Interviewer: What surface does this nanobody cover on its target, a bacterial SnoaL-like domain-containing protein?

Designer: It covers an exposed, largely hydrophobic helix and the loop after it, while CDR3 reaches toward the neighbouring strands. All structures and outcomes here are computed, not measured.

Interviewer: The target sequence is: MSTEQLMQRFAAALETDISILKELCSENCKLWHSNDNVWMEQRPALEAFMVAQQAGMIPKFDEVRTMATANGFLAQTSLTMPKIGKIHALQLMTVKDGRISSIEEYIGPEMDLAARLAEA

The starting nanobody is: QVQLVESGGGLVQAGGSLRLSCAASERSFSIQAMGWFRQAPGKEREFVAAINLEDGNADYADSVKGRFTISRDNNKNTISLQMNSLKPEDTAVYYCAAVTGDFFGVGFRPELHWGQGTQVTVSS

Predicted starting complex, target first:
């Protein structure tokens, strides 16, 4: 699968059915999150996310934009969580042998940094 | 640690019904959602149903909609799956799953915990 096809299917999966990522990712795909700096197996994390979304705990993504990179592609995404508010994410996908082999996810909740620093 | 115990599996004829139950025995975790997956021999594990323990919102795989019903009990740590109009293709090991995690901190990260499974066999 070409990177362009992966980008298109990735964006569609986020808007419709995130379980499609099982087909787009390699079986040993690794996932990293900026909030804890931890690498993990992508498949179990996707299953947990999928169950949470299907139970109505995680809304579908508000916005998905993709951009090709030298080694794969980048996705800019956002969603609005109940009680927490809007969360922006940037996912950097590495593509190998026509599949996503790793995802590095930078997660940023919207916040008033000036107000937060004033409380410190 | 969350421990999940399934019960209610067995052998049933096509067109019959079974009711599965799953109880979470550990109470120190905040369980947010629970659900059922199944795995037939030689196939990947597939989603069946999930329920939000706070509001009771449920969702189903297309293959079971209208035949299966997931429900929670009043204490929110036990779920059931009522399986009606069973077909031979419903034959599988059924796994209970629970979602925990910090939904209110930076970086949402749900964790999925699994039961050991219960066999459902539907004969024709």
């Amino acid at each position: 699968m070409s990177t362009e096809q992966l980008m298109q299917r990735f964006a569609a999966a986020l808007e419709t059915d995130i379980s499609i990522l099982k087909e787009l990712c390699s079986e040993n795909c690794k996932l990293w999150h900026s909030n804890d700096n931890v690498w993990m197996e992508q498949r179990p994390a996707l299953e947990a996310f999928m169950v949470a979304q299907q139970a109505g705990m995680i809304p579908k993504f508000d916005e998905v934009r993709t951009m090709a990179t030298a080694n794969g592609f980048l996705a800019q995404t956002s969603l609005t969580m109940p009680k927490i508010g809007k969360i922006h994410a940037l996912q950097l996908m590495t593509v190998k042998d026509g599949r996503i082999s790793s995802i590095e996810e930078y997660i940023g909740p919207e916040m008033d940094l000036a107000a937060r620093l004033a409380e410190a | 640690q969350v421990q999940l115990v399934e019960s209610g599996g067995g052998l049933v004829q096509a067109g019959g019904s079974l009711r599965l139950s799953c109880a979470a025995s550990e109470r120190s975790f905040s369980i947010q959602a629970m659900g059922w997956f199944r795995q037939a021999p030689g196939k990947e594990r597939e989603f069946v149903a999930a329920i939000n323990l706070e509001d009771g919102n449920a969702d189903y795989a297309d293959s079971v909609k209208g035949r299966f019903t997931i429900s929670r009990d009043n204490n929110k740590n036990t779920i059931s799956l009522q399986m009606n109009s069973l077909k031979p293709e419903d034959t599988a090991v059924y796994y209970c799953a629970a979602v925990t995690g910090d939904f209110f901190g930076v970086g949402f990260r749900p964790e999925l915990h699994w039961g050991q499974g219960t066999q459902v066999t539907v004969s024709s």

Numbering runs sequentially along each chain, not by an antibody scheme. Substitutions are always in the binder and are judged against the working design, the best so far. Can A50→Y + L112→F out-bind the starting design?

Designer: A50 in CDR2 rests on target Q54, and L112 in CDR3 lies against target E47, A48 and V51, all on the helix. No, it is predicted to fall short. No reliable pose emerges. The rings may crowd the helix, but neither can be blamed alone.

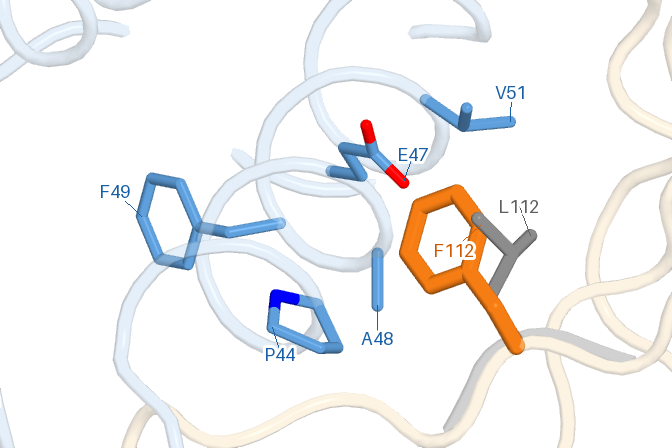
L112→F, overlaid on the earlier pose near target E47, A48 and V51, with the old side chain gray, the new one orange and target residues blue. The close-ups each come from a single predicted structure, whose polar contacts are dashed; the text goes by what most predictions agree on, which may be fewer bonds.

Interviewer: What is the effect of A33→P + P110→L + E111→L?

Designer: A33 in CDR1 grazes target A55 and M57. In CDR3, P110 rests on target A48, which E111 only brushes. The predicted effect is neutral. The pose shifts, and P33 meets target V51, A52, A55 and M57. Binder V106 gains packing but loses its backbone hydrogen bond to target N35, so gains and losses may cancel. The starting design stays.

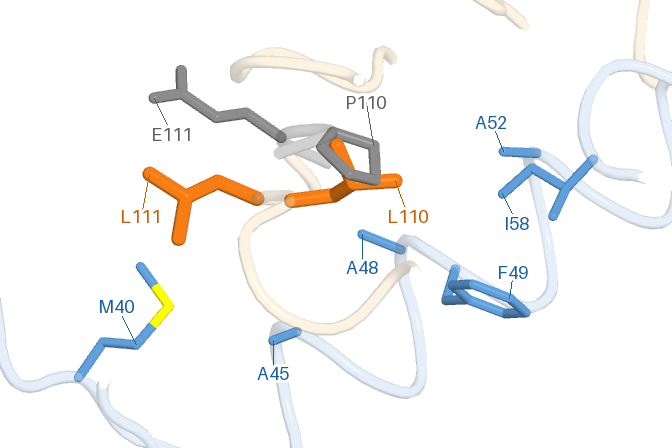
P110→L + E111→L near target M40, A48 and F49.

Interviewer: Imagine a design differing only by D59→F + R109→T + P110→I. How would its affinity compare?

Designer: D59 in CDR2 touches target Q54, and P110 target A48. R109 in CDR3 hydrogen-bonds to target H33, lies against M40 and forms a salt bridge with D36. Predicted affinity is lower, with no dependable pose. Threonine lacks arginine's reach and charge, a plausible cost, though the other substitutions may contribute.

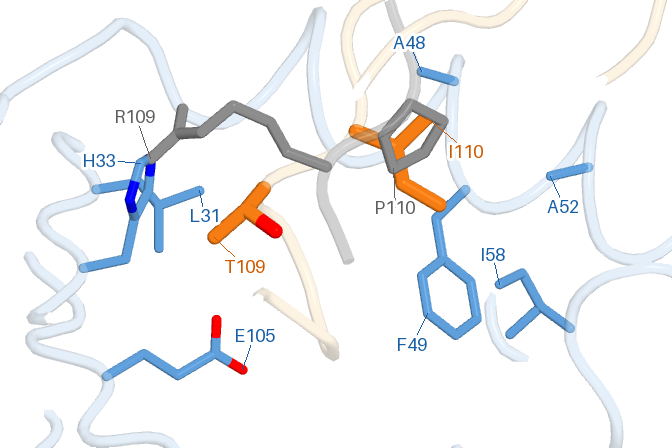
R109→T + P110→I near target H33, A48 and F49.

Interviewer: Tell me whether N57→Y + A58→S + F104→R improves affinity.

Designer: In CDR2, N57 skims target Q54, A55 and G56, while A58 has no steady partner. F104 in CDR3 lies on target K83 and I84. Yes, predicted affinity improves, and this becomes the working design. Y57 settles on target A55 and G56, S58 grazes Q54, and R104 only brushes I84. Framework R45 gains a backbone hydrogen bond to target K22, while binder V106 loses its bond to N35. Tyrosine covering the helix end may help, but its share is not isolated.

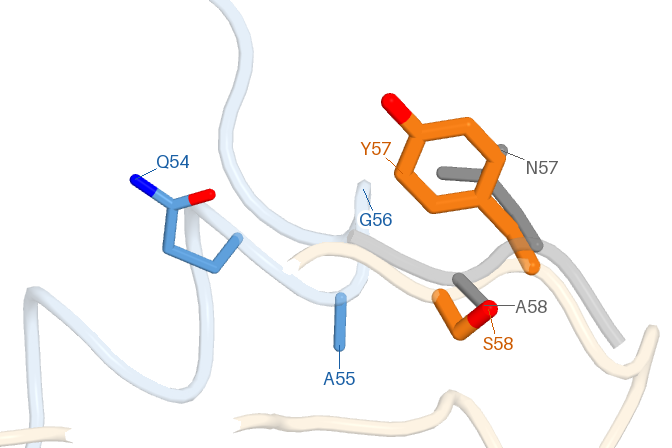
N57→Y + A58→S beside target Q54, A55 and G56.

Interviewer: Verdict on Y57→V + D59→Y?

Designer: Y57 covers target A55 and G56, and D59 meets target Q54. The pair is predicted to be strongly detrimental, leaving no trustworthy pose. Removing one ring and adding another nearby may spoil CDR2's fit around the helix end.

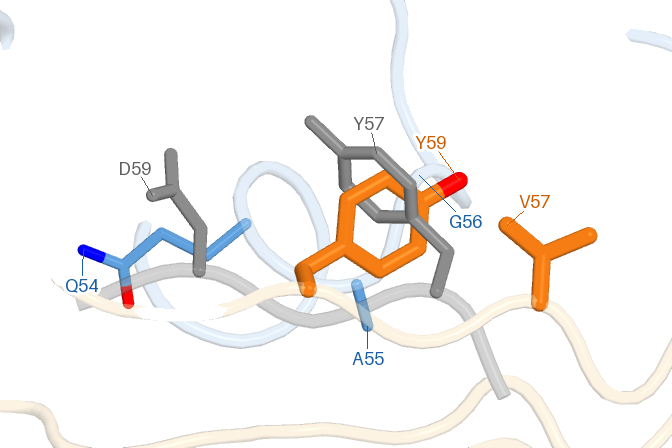
Y57→V + D59→Y beside target Q54, A55 and G56.

Interviewer: True or false: Y57→T + V106→L would favor binding.

Designer: Y57 spans target A55 and G56, while V106 in CDR3 hardly reaches target N35. False; it is expected to disfavor binding. T57 keeps target A55 but loses G56, and L106 still only grazes N35. Reduced cover of the helix end is a possible cause, though the leucine could also be responsible.

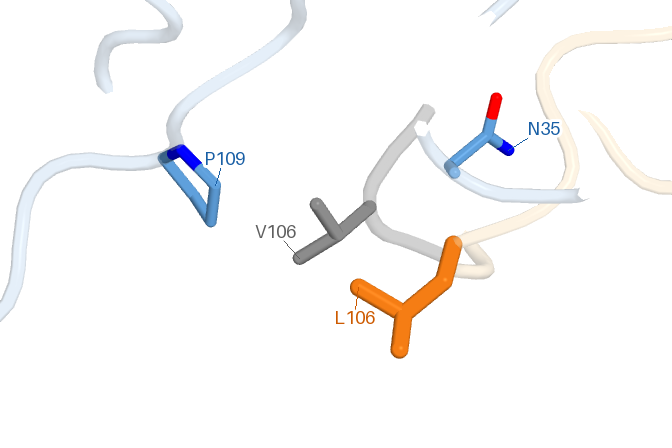
V106→L near target N35 and P109.

Interviewer: Can F103→V + G105→R out-bind the working design?

Designer: In CDR3, F103 sits against target M57 and I58, and G105 has no stable contact. No, the prediction is a tie, so neither is kept. V103 retains target M57, and R105 just brushes I84. A smaller hydrophobic residue apparently suffices against this loop.

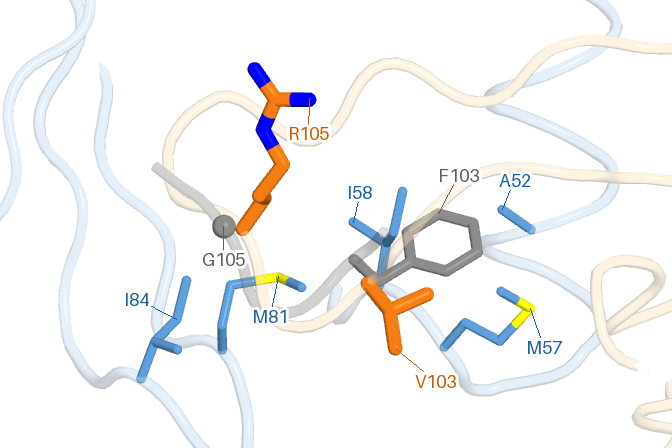
F103→V + G105→R near target M57, I58 and I84.

Interviewer: What does Q32→K + F103→V + R104→F do to binding?

Designer: Q32 in CDR1 touches target M57, F103 touches M57 and I58, and R104 skims I84. Neutral, by prediction, so the working design stands. K32 and V103 keep those partners, V103 adds target A52, and F104 reaches target F49, L79 and M81. That hydrophobic patch should suit a ring, so the contacts don't explain the tie.

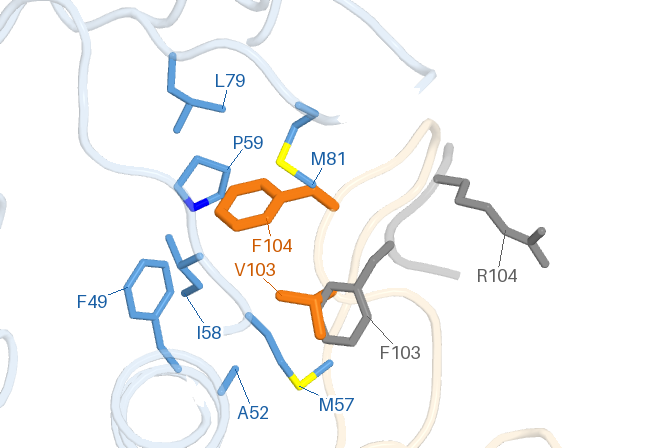
F103→V + R104→F among target F49, M57, I58, L79 and M81.

Interviewer: Suppose the only differences are F103→L + G105→T + L112→S. How does affinity compare?

Designer: F103 contacts target M57 and I58, G105 has no regular partner, and L112 covers target E47, A48 and V51. Modelled affinity is roughly unchanged, and nothing carries forward. L103 keeps target M57, T105 grazes I84, and S112 keeps only A48. A small residue seems tolerated at 112, perhaps helped by new packing elsewhere, such as binder F108 against target F49.

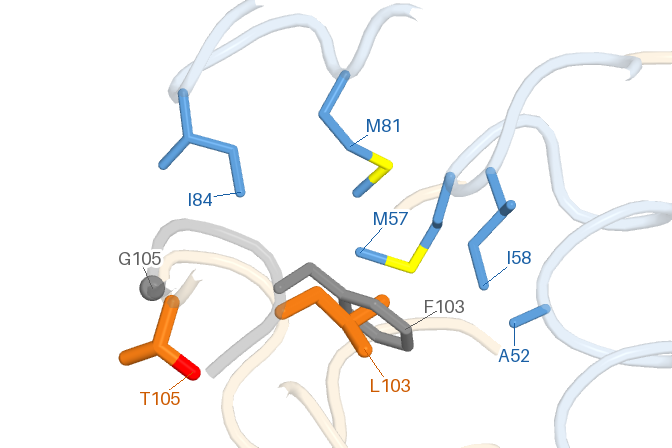
F103→L + G105→T near target M57, I58 and I84.

Interviewer: Does Y57→N + R104→E improve affinity?

Designer: Y57 rests on target A55 and G56, and R104 lightly touches target I84. No, computed affinity is steady, so the working design stays. N57 hydrogen-bonds to the backbone of target A55 as binder N52 loses that bond, and E104 forms a salt bridge with target K83. These polar contacts may offset the lost packing, so tyrosine does not appear indispensable.

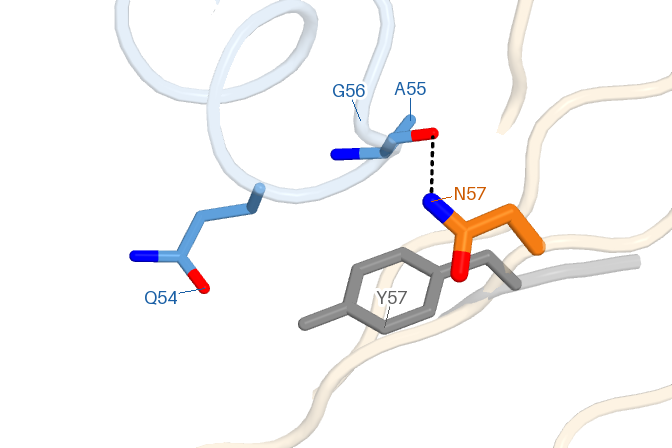
Y57→N beside target Q54, A55 and G56.

Interviewer: Your verdict on I51→L + N52→W + P110→L?

Designer: In CDR2, I51 grazes target A55, while N52 sits against it and hydrogen-bonds to its backbone. P110 touches target A48. The prediction is severely detrimental, with no credible pose. P110→L appears in an earlier tie, so suspicion falls on CDR2, where tryptophan may be too large to replace asparagine.

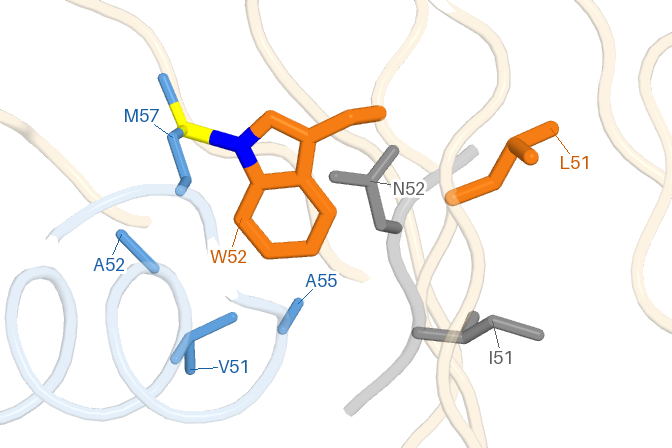
I51→L + N52→W near target V51, A55 and M57.

Interviewer: True or false: N52→I + Y57→Q + D59→G would favor binding.

Designer: The original three surround the helix end, contacting target Q54, A55 and G56. False; predicted binding weakens, and the pose is uncertain. Isoleucine's side chain cannot hydrogen-bond and glycine offers no side chain to pack, so several losses may combine.

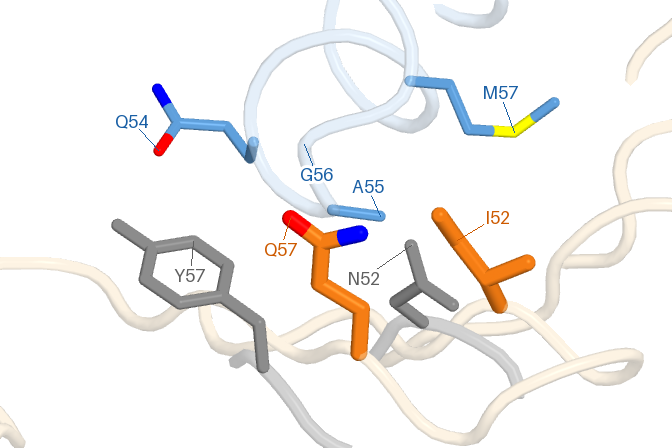
N52→I + Y57→Q near target Q54, A55, G56 and M57.

Interviewer: Picture the working design with N52→W + G107→H + L112→Y. Where would its affinity stand?

Designer: N52 bonds to the backbone of target A55, G107 in CDR3 skims target N35, and L112 lies on target E47, A48 and V51. Expected affinity is far lower. No convincing pose is available, but all three substitutions add bulk, so crowding is a reasonable guess.

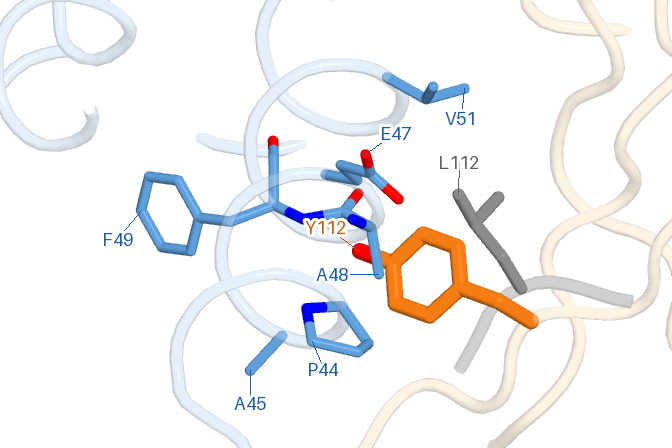
L112→Y, overlaid on the earlier pose near target E47, A48 and V51.

Interviewer: Tell me whether affinity improves with Y57→L + R104→N + L112→F.

Designer: Y57 covers target A55 and G56, R104 brushes I84, and L112 meets E47, A48 and V51. No, predicted affinity drops sharply, without a reliable pose. Every design with a ring at binder position 112 has fared worse, suggesting limited room, although each carries other substitutions.

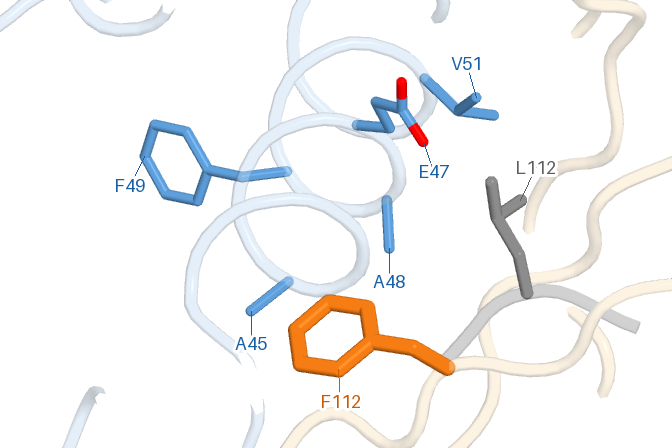
L112→F beside target E47, A48 and V51.

Interviewer: Verdict on V99→L + V106→T?

Designer: In CDR3, V99 rests on target V51, and V106 grazes target N35. It is predicted to be highly beneficial and becomes the working design. L99 spans target A48, V51, A52 and M57, and T106 makes a backbone hydrogen bond to N35. Leucine's extra reach probably fills space beside the small alanines, while the bond may steady the loop. Their contributions cannot be separated.

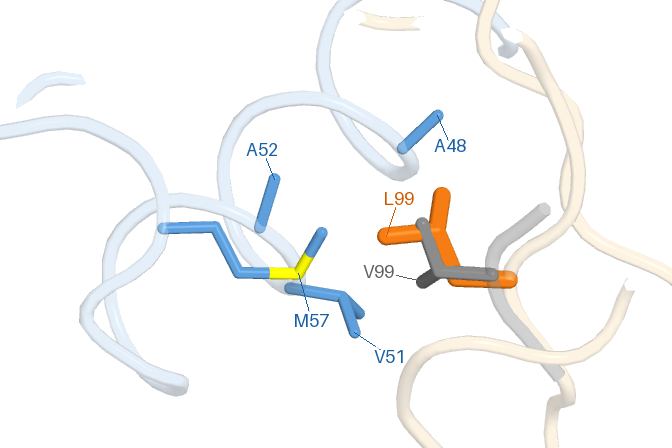
V99→L among target A48, V51, A52 and M57.

Interviewer: True or false: R104→F + T106→F + F108→P would favor binding.

Designer: R104 now lies on target I84, near the like charge of K83. T106 bonds to target N35, and F108 only skims H33 and N35. True; predicted binding improves, and all three are kept. F104 nestles among target F49, F61, L79, M81 and I87, while F106 covers target I107, G108 and P109. Binder G105 takes over the backbone bond to N35, and P108 has no steady contact. Burying rings and relieving repulsion probably help. Since R104→F also appears in a tie, its value may depend on the surrounding loop, which proline could reshape.

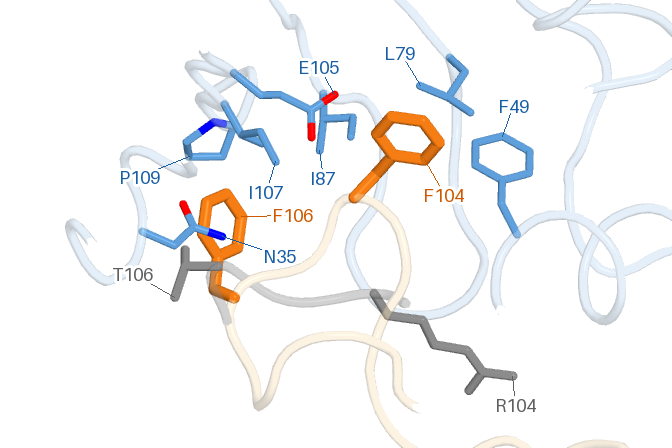
R104→F + T106→F near target F49, L79, I87, I107 and P109, with the old binder overlaid on the new pose.

Interviewer: Which design is best overall?

Designer: That last one, with a confident modelled interface and much better predicted binding than the start. It carries N57→Y + A58→S + V99→L + V106→F + F108→P, with position 104 back to phenylalanine.

Its sequence is: QVQLVESGGGLVQAGGSLRLSCAASERSFSIQAMGWFRQAPGKEREFVAAINLEDGYSDYADSVKGRFTISRDNNKNTISLQMNSLKPEDTAVYYCAALTGDFFGFGPRPELHWGQGTQVTVSS

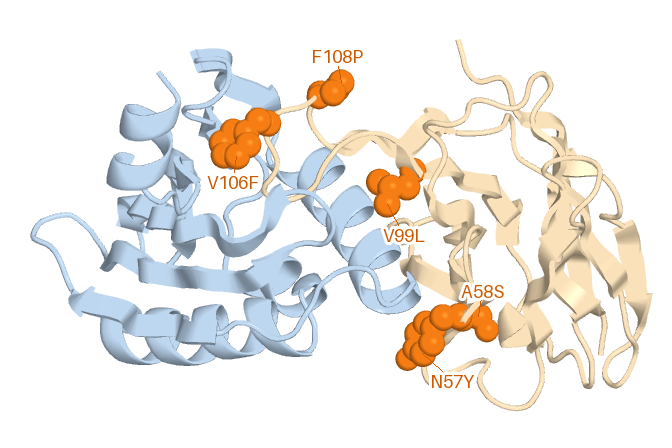
The whole final complex, with the target pale blue, the binder pale orange and side chains that differ from the start as orange spheres.

Interviewer: What does this target want from a binder?

Designer: The predictions favor aliphatic side chains against the helix, with binder L99 and L112 around target A48 and V51. Framework F37 and F47 add cover, while binder E44 and R45 pair with target R43 and E47. At the helix end, they favor a compact hydrogen-bond donor, binder N52, alongside Y57 and D59.

Toward the strands, they favor binder F104 and F106 on hydrophobic patches, a backbone bond to target N35, and the positive charge of binder R109 beside target D36. Binder position 103 appears to tolerate smaller hydrophobic residues.

They argue against rings at binder positions 50, 52, 59 and 112, and against giving up R109. Those warnings come from combined substitutions, so each remains an inference.